# Designing a nanobody against Variovorax FliT

The starting design was a 120-residue nanobody (VHH) that had no well-defined position on its target, the flagellar biosynthesis protein FliT from Variovorax. All structures and binding effects described here were computed, not measured.

The target sequence, possibly a single domain of the protein: MSEVVQCYDQLASNLSLMAALARAKEWDRLPELEVQCVSVLERLSVVSPQETLAPAQVAQARRLLERIRADQRAVCELVKPQLAHLVATMAGLQKRSELDRAYGAPR

The starting nanobody: QVQLVETGGGLVQAGGSLRLSCAASGNIEDIYIMGWFRQAPGKQRELVAAINNFGGILYADSVKGRFTISRDNTKGSVYLQMNSLKPEDTAVYYCAAFGGGDGGGSKDYWGRGTQVTVSS

Predicted structure:
């Protein structure tokens, strides 16, 4: 199997799991999977220029990409209310939030 | 549709071992990832381990080094070897599969679960 297609399949797998975890409200594992997705994207950027895909492999990659985009949208939509809730909670800590902005502290 | 059937649960003493098996049937060619979740009484369901089509594996921190997930792609089966079991591992264990459905995006499939009880 093409290494490019393997990267897309791995990304689709990780996104499918992220979407399922978001639906189950298991937020704690999403950052770890996001890191894995970034690693796959970095790998893809290295291997993609070196490989020519056959027409069937191009079609497979397109189907995987459509699933990746759909799952990415689903994760984003499920995470938005959770992020909005966190921001509202931190508004009562305005002093700390201002310090974080000034020093670029992690959220 | 995909159907998942778990086997291998049961009662075991602390420090013991169990091996869970999950057989997938139906439209399994579109499944990208399979794994195990667990739910203890009064707690939320949590991920235990997951494995993708290329052997990429994710474990919960609480089970790293004690549990091993593996997959037989030719049979559509996934396994969870559980060693050094603790009473805290007591839960219903669910097999799960994630893959493509019609119309884009992923679809989740869940087994009915198998009880694992670890006595002290």
């Amino acid at each position: 199997m093409s290494e490019v297609v393997q990267c897309y399949d791995q990304l689709a797998s990780n996104l499918s799991l992220m979407a399922a975890l978001a639906r189950a409200k298991e937020w704690d594992r999403l950052p770890e999977l996001e890191v894995q997705c970034v690693s796959v994207l970095e790998r893809l950027s290295v291997v993609s220029p070196q490989e020519t895909l056959a027409p069937a492999q191009v079609a497979q990659a397109r189907r995987l990409l459509e699933r990746i985009r759909a799952d990415q949208r689903a994760v984003c939509e499920l995470v938005k209310p959770q992020l909005a809730h966190l921001v509202a909670t931190m508004a009562g800590l305005q002093k700390r939030s201002e310090l974080d902005r000034a020093y670029g502290a992690p959220r | 549709q995909v159907q998942l059937v778990e086997t291998g649960g049961g009662l075991v003493q602390a420090g013991g071992s169990l091996r869970l098996s999950c057989a997938a049937s139906g439209n399994i060619e579109d499944i990208y990832i399979m794994g195990w979740f667990r739910q203890a009484p009064g707690k939320q369901r949590e991920l235990v381990a997951a494995i993708n089509n290329f052997g990429g594996i994710l474990y919960a921190d609480s089970v790293k080094g004690r549990f091993t997930i593996s997959r037989d792609n030719t049979k559509g089966s996934v396994y969870l070897q559980m060693n050094s079991l603790k009473p805290e591992d007591t839960a219903v264990y669910y097999c799960a599969a994630f893959g493509g459905g019609d119309g884009g995006g992923s679809k989740d499939y869940w087994g009915r679960g198998t009880q694992v009880t670890v006595s002290s």

Residues are numbered sequentially along each chain, not by an antibody numbering scheme. Each candidate was made from, and compared with, the template, meaning the best design up to that point.

## The three CDR loops

The first candidate carried F98Y in CDR3. With the nanobody unplaced, F98 had no identifiable partners. The predicted interaction between the target and this variant suffered. The change added only a hydroxyl to the ring, but the variant's position was also uncertain, so no contact could explain the loss.

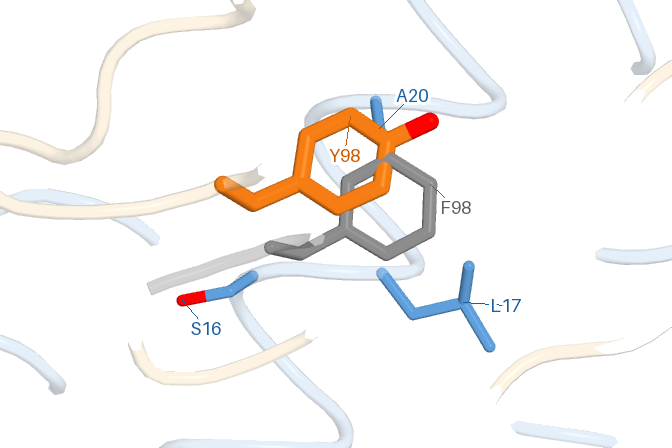
F98Y near target S16, L17 and A20, with the old side chain in gray, the new one in orange and target residues in blue. The close-ups each come from a single predicted structure, whose polar contacts are dashed; the text follows the consensus of the predictions, so the two can differ.

The next candidate paired L58A in CDR2 with D108E in CDR3, where neither original residue had known contacts. With these changes, the binder was predicted to grip the target worse. It remained unplaced, and the effect of trimming the leucine could not be separated from that of lengthening the acid.

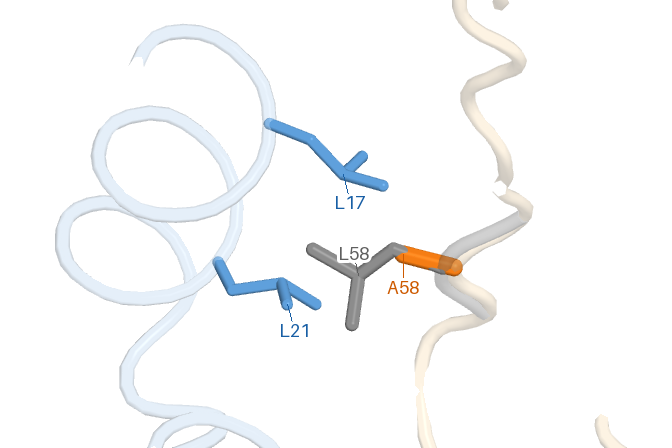
L58A near target L17 and L21, with the old binder laid onto the new pose.

Y59S replaced a CDR2 tyrosine whose partners were likewise unknown. The modelled hold on the target was neither tighter nor looser. S59 grazed target R29, apparently too lightly to matter, and the starting design stayed as the template.

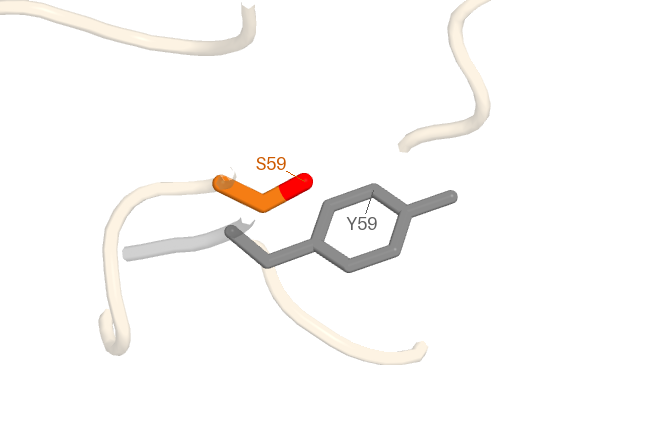
Y59S, with no target residue close enough to be drawn.

Y32R in CDR1 came together with S106W in CDR3, again at positions with no assignable contacts. Predicted binding improved, and this candidate became the template. The nanobody now sat in a defined position. R32 formed a salt bridge with target D71, while W106 lay against target S16 and A19 and made a backbone hydrogen bond to R23. Small target side chains can leave room for a broad indole ring, and a charge pair can help fix an orientation. Either change, or both, may have supplied the anchor.

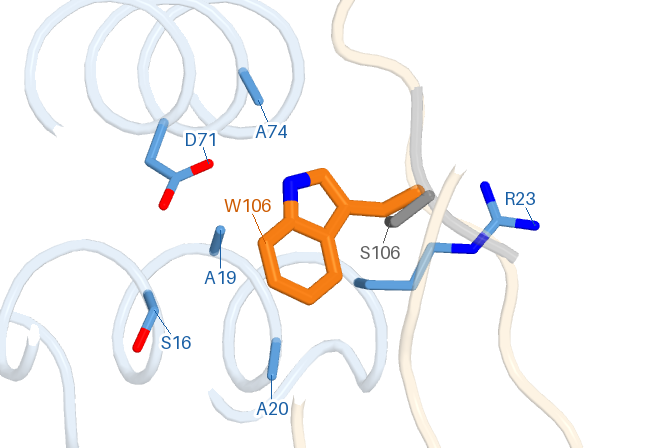
S106W among target S16, A19, A20, R23, D71 and A74, with the old binder laid onto the new pose.

## The helical face from S13 to L33

I33L altered a CDR1 residue that rested on target S16, L17 and A20. The computed interaction suffered badly, and the nanobody lost its defined position. Leucine has the same size as isoleucine but branches one carbon farther from the backbone, so shape probably mattered more here than hydrophobicity.

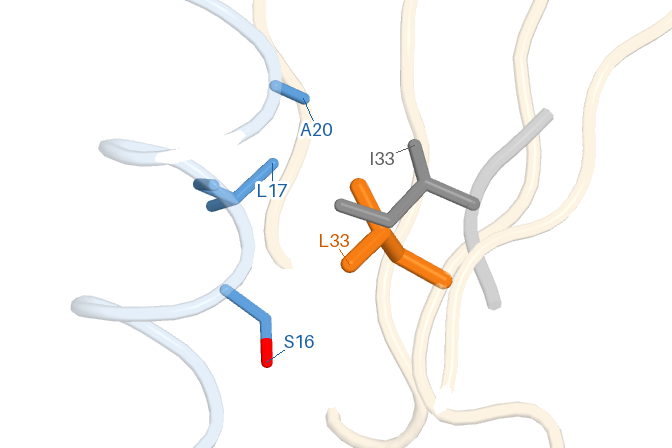
I33L beside target S16, L17 and A20.

N52T and G56L were combined in CDR2. N52 had hydrogen-bonded to target S13, including its backbone, and to S16, and had leaned on L17. G56 had only brushed S13 and L17. With this pair, the binder was expected to grip the target far worse. The model could no longer place it reliably. A leucine may have crowded the space left by glycine, though this candidate could not separate the two changes.

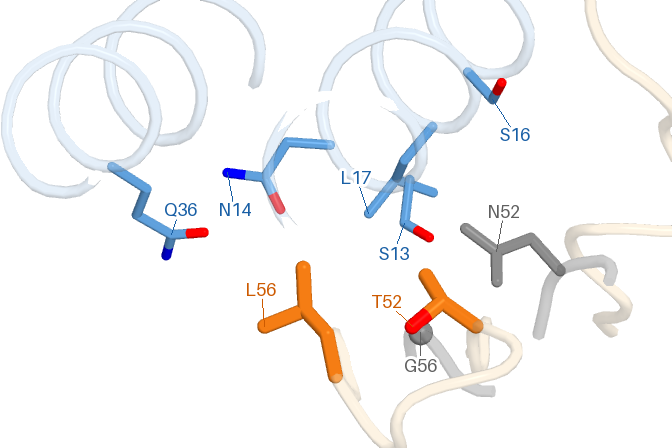
N52T and G56L near target S13, N14, S16, L17 and Q36.

F98W enlarged the CDR3 ring that now lay across target A20, R23 and A24. The predicted hold became much looser, and no clear binding position remained. Phenylalanine seemed to fit this shallow patch closely. Both tryptophan and the earlier tyrosine add bulk and a polar group, either of which might have been unwelcome.

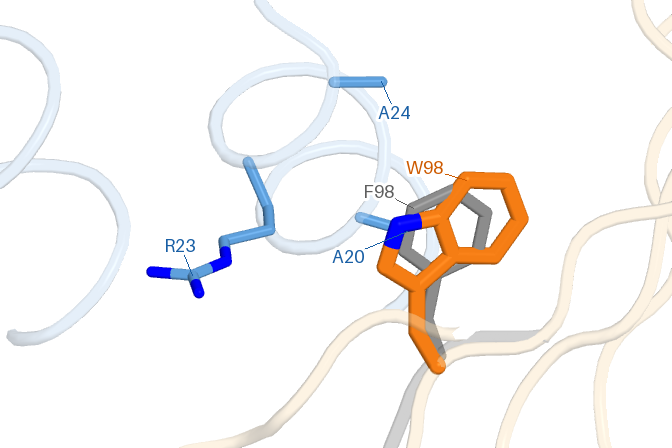
F98W near target A20, R23 and A24, with the variant laid onto the earlier design's pose.

Another candidate joined F98W to L58F, replacing both that phenylalanine and a leucine nestled against target L21, R29 and L33. Modelled binding worsened sharply, again leaving the nanobody unplaced. Since F98W had done as much alone, the result said little about L58F.

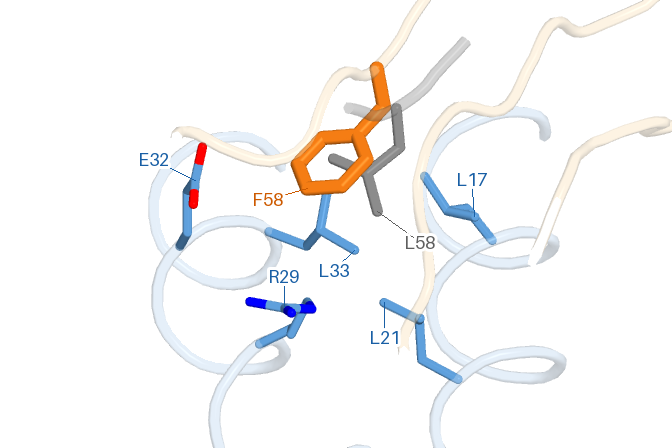
L58F near target L17, L21, R29, E32 and L33.

L58F was then paired with G56P, changing the same leucine and the glycine that skimmed target S13 and L17. The interaction was predicted to suffer, and the nanobody shifted on the target. P56 made no lasting contact, while F58 met target E32 and L33. Binder I33 lost A20 and gained S13, and framework F37 left target A24 and E26. Binder E46 gained a salt bridge to target R29, and binder L47 reached L17, but these gains apparently did not compensate. Proline's rigid backbone or the larger ring could have caused the shift.

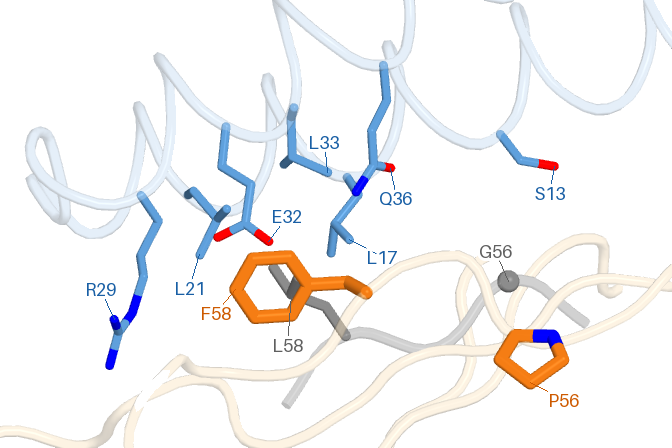
L58F and G56P near target S13, L17, L21, R29, E32, L33 and Q36.

N52Q with G56V lengthened the amide that bonded to target S13 and S16, and put a branched side chain on the glycine beside S13 and L17. The binder's computed grip was far worse, with no settled position. Glutamine may have overreached its partners. Every candidate that replaced G56 had also lost ground, suggesting a need for glycine's small size or flexibility, although it was never changed alone.

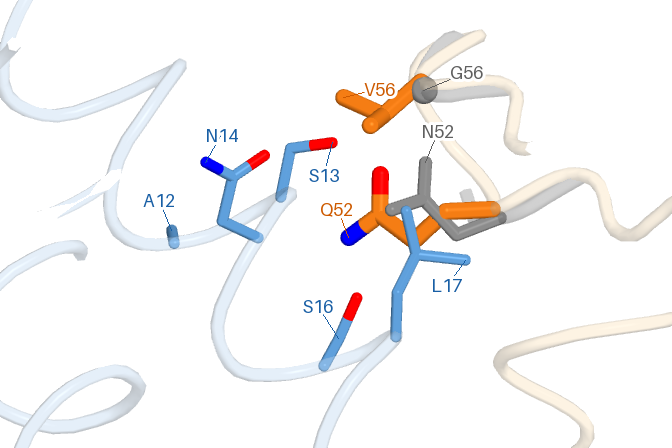
N52Q and G56V near target A12, S13, N14, S16 and L17, with the variant laid onto the earlier design's pose.

L58Y and F98Q changed the leucine on target L21, R29 and L33 and the ring on A20, R23 and A24. The expected hold was much looser, and the nanobody's placement became uncertain. Both changes brought polar groups to sites of nonpolar packing, and either could have been responsible. The Y32R, S106W design remained the template.

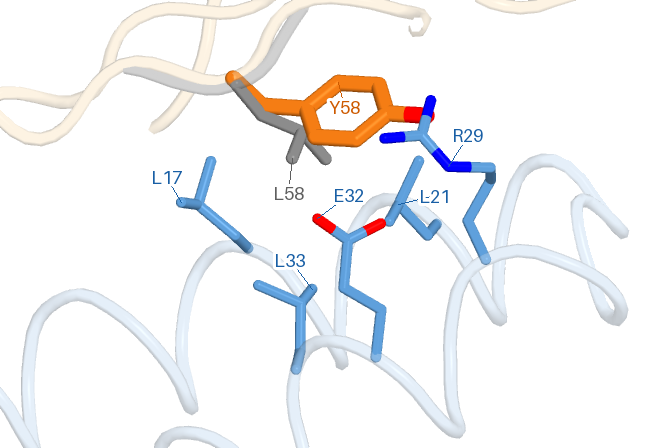
L58Y near target L17, L21, R29, E32 and L33, with the variant laid onto the earlier design's pose.

## Around R67, R23 and S13

N53D placed a negative charge at a CDR2 position that had no consistent contact with the target. Predicted binding improved, making this the new template. D53 formed a salt bridge with target R67, and the neighboring binder residue F54 now also packed against that arginine. Aspartate is nearly the same shape as asparagine, so it probably added the attraction without crowding the loop.

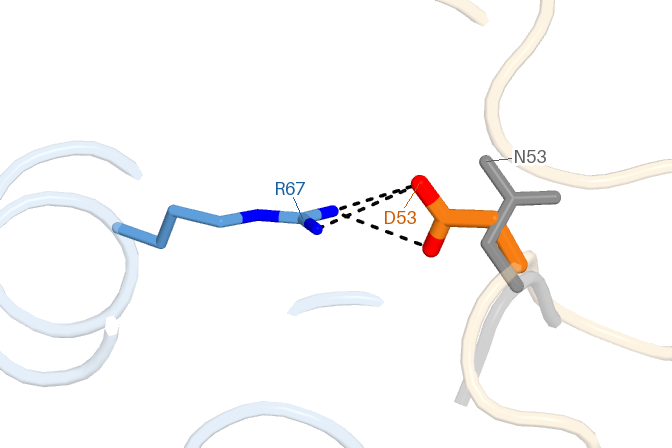
N53D beside target R67.

F54L replaced that neighboring ring, which touched target A12, S13, L64 and R67. The modelled interaction benefited, and the change was carried forward. L54 kept A12, S13 and R67 but gave up L64, while framework R45 gained a hydrogen bond to the backbone of target A24. The smaller side chain may have let the nanobody settle more comfortably, although the local contacts alone did not explain the gain.

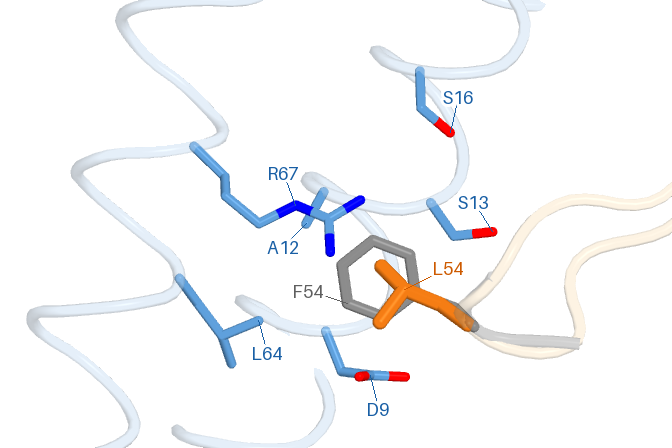
F54L among target D9, A12, S13, S16, L64 and R67.

D108E returned on its own, lengthening a CDR3 residue that lay against target R23 and formed a salt bridge with it. The binder was predicted to grip the target about the same, so the template kept D108. Glutamate preserved both interactions, suggesting that either acid could serve. Binder W106 gained packing with R23, while binder R45 and W110 lost their contacts with target A24.

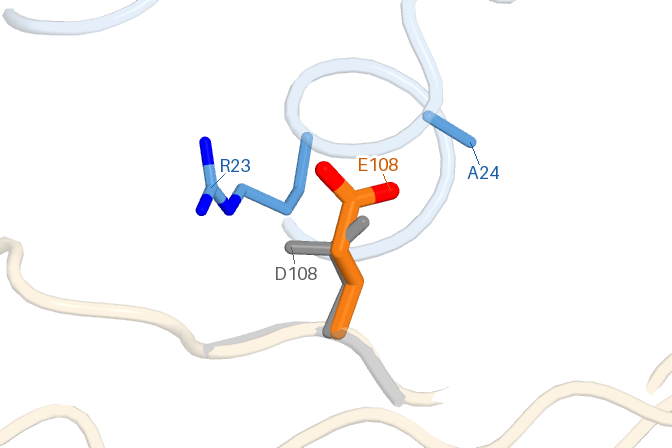
D108E near target R23 and A24.

I33V was combined with N52T. I33 sat on target S16, L17 and A20, and N52 hydrogen-bonded to S13 and S16. The computed hold tightened, and both changes entered the template. V33 retained the same partners, while T52 hydrogen-bonded to S13 and packed against S13 and L17. Elsewhere, binder R32 reached target R67, L58 reached L17, and W106 reached A74.

The two compact side chains may have let the surfaces draw closer, though neither could be credited alone. Valine keeps the near-backbone branch that leucine lacked at position 33. Threonine's acceptance here also cast suspicion on G56L in the earlier pairing, although the template had since changed.

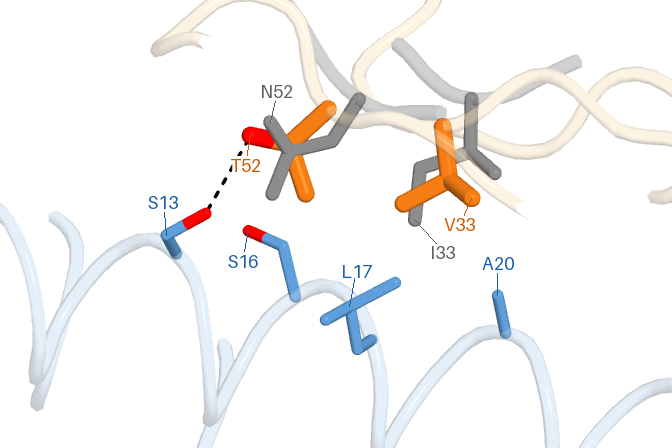
I33V and N52T beside target S13, S16, L17 and A20.

K107E reversed the charge of a CDR3 lysine that made only glancing contact with target R23. Predicted binding held at about the same level, and the change was not kept. E107 did form a salt bridge with R23. Because binder D108 already paired with that arginine, a second acid may have had little to add.

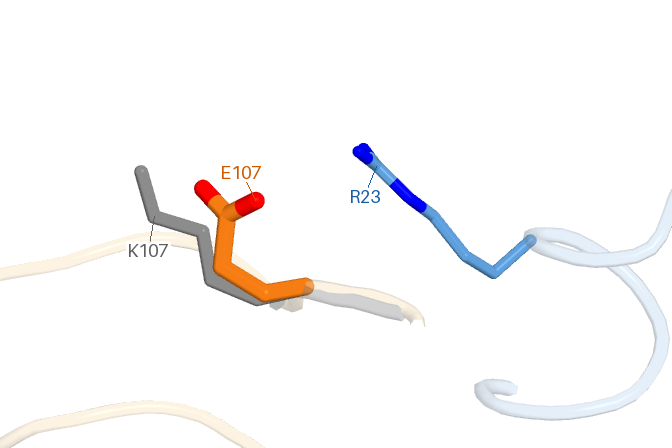
K107E beside target R23.

## The whole interface

The best design overall carried Y32R, I33V, N52T, N53D, F54L and S106W. It had a well-defined modelled interface and was predicted to bind far better than the starting nanobody.

Its sequence: QVQLVETGGGLVQAGGSLRLSCAASGNIEDIRVMGWFRQAPGKQRELVAAITDLGGILYADSVKGRFTISRDNTKGSVYLQMNSLKPEDTAVYYCAAFGGGDGGGWKDYWGRGTQVTVSS

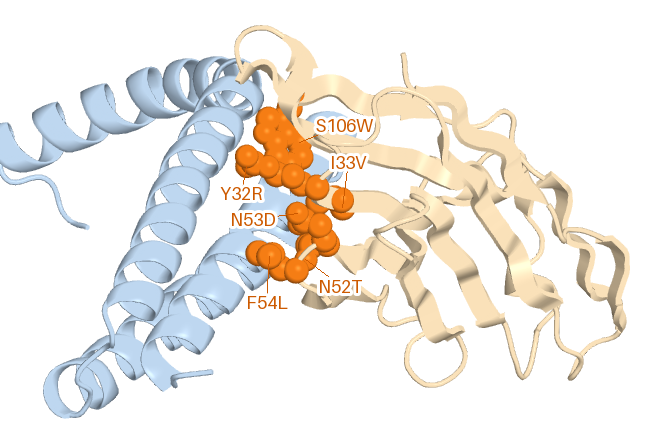
The final complex, with the target in pale blue, the binder in pale orange and side chains that differ from the start as orange spheres.

For this target, the predictions favored closely fitted nonpolar side chains along the helical face. These were binder V33 on target S16, L17 and A20, F98 on A20, R23 and A24, L58 on L17, R29 and L33, and a broad W106 reaching from S16 and A19 to D71 and A74. Near target S13, they favored a compact hydrogen-bonding residue at binder position 52, leucine over phenylalanine at 54, and retaining glycine at 56. Framework F37 and L47 extended the contact around target E26.

The favored designs also matched the target's charges, with arginine at binder position 32 for D71, aspartate at 53 for R67, and either acid at 108 for R23. A second acid aimed at R23 brought no clear predicted benefit. The predictions argued against leucine at 33 and larger or more polar residues at 98 and, less certainly because these changes came only in pairs, against glutamine at 52 or replacing G56 or L58.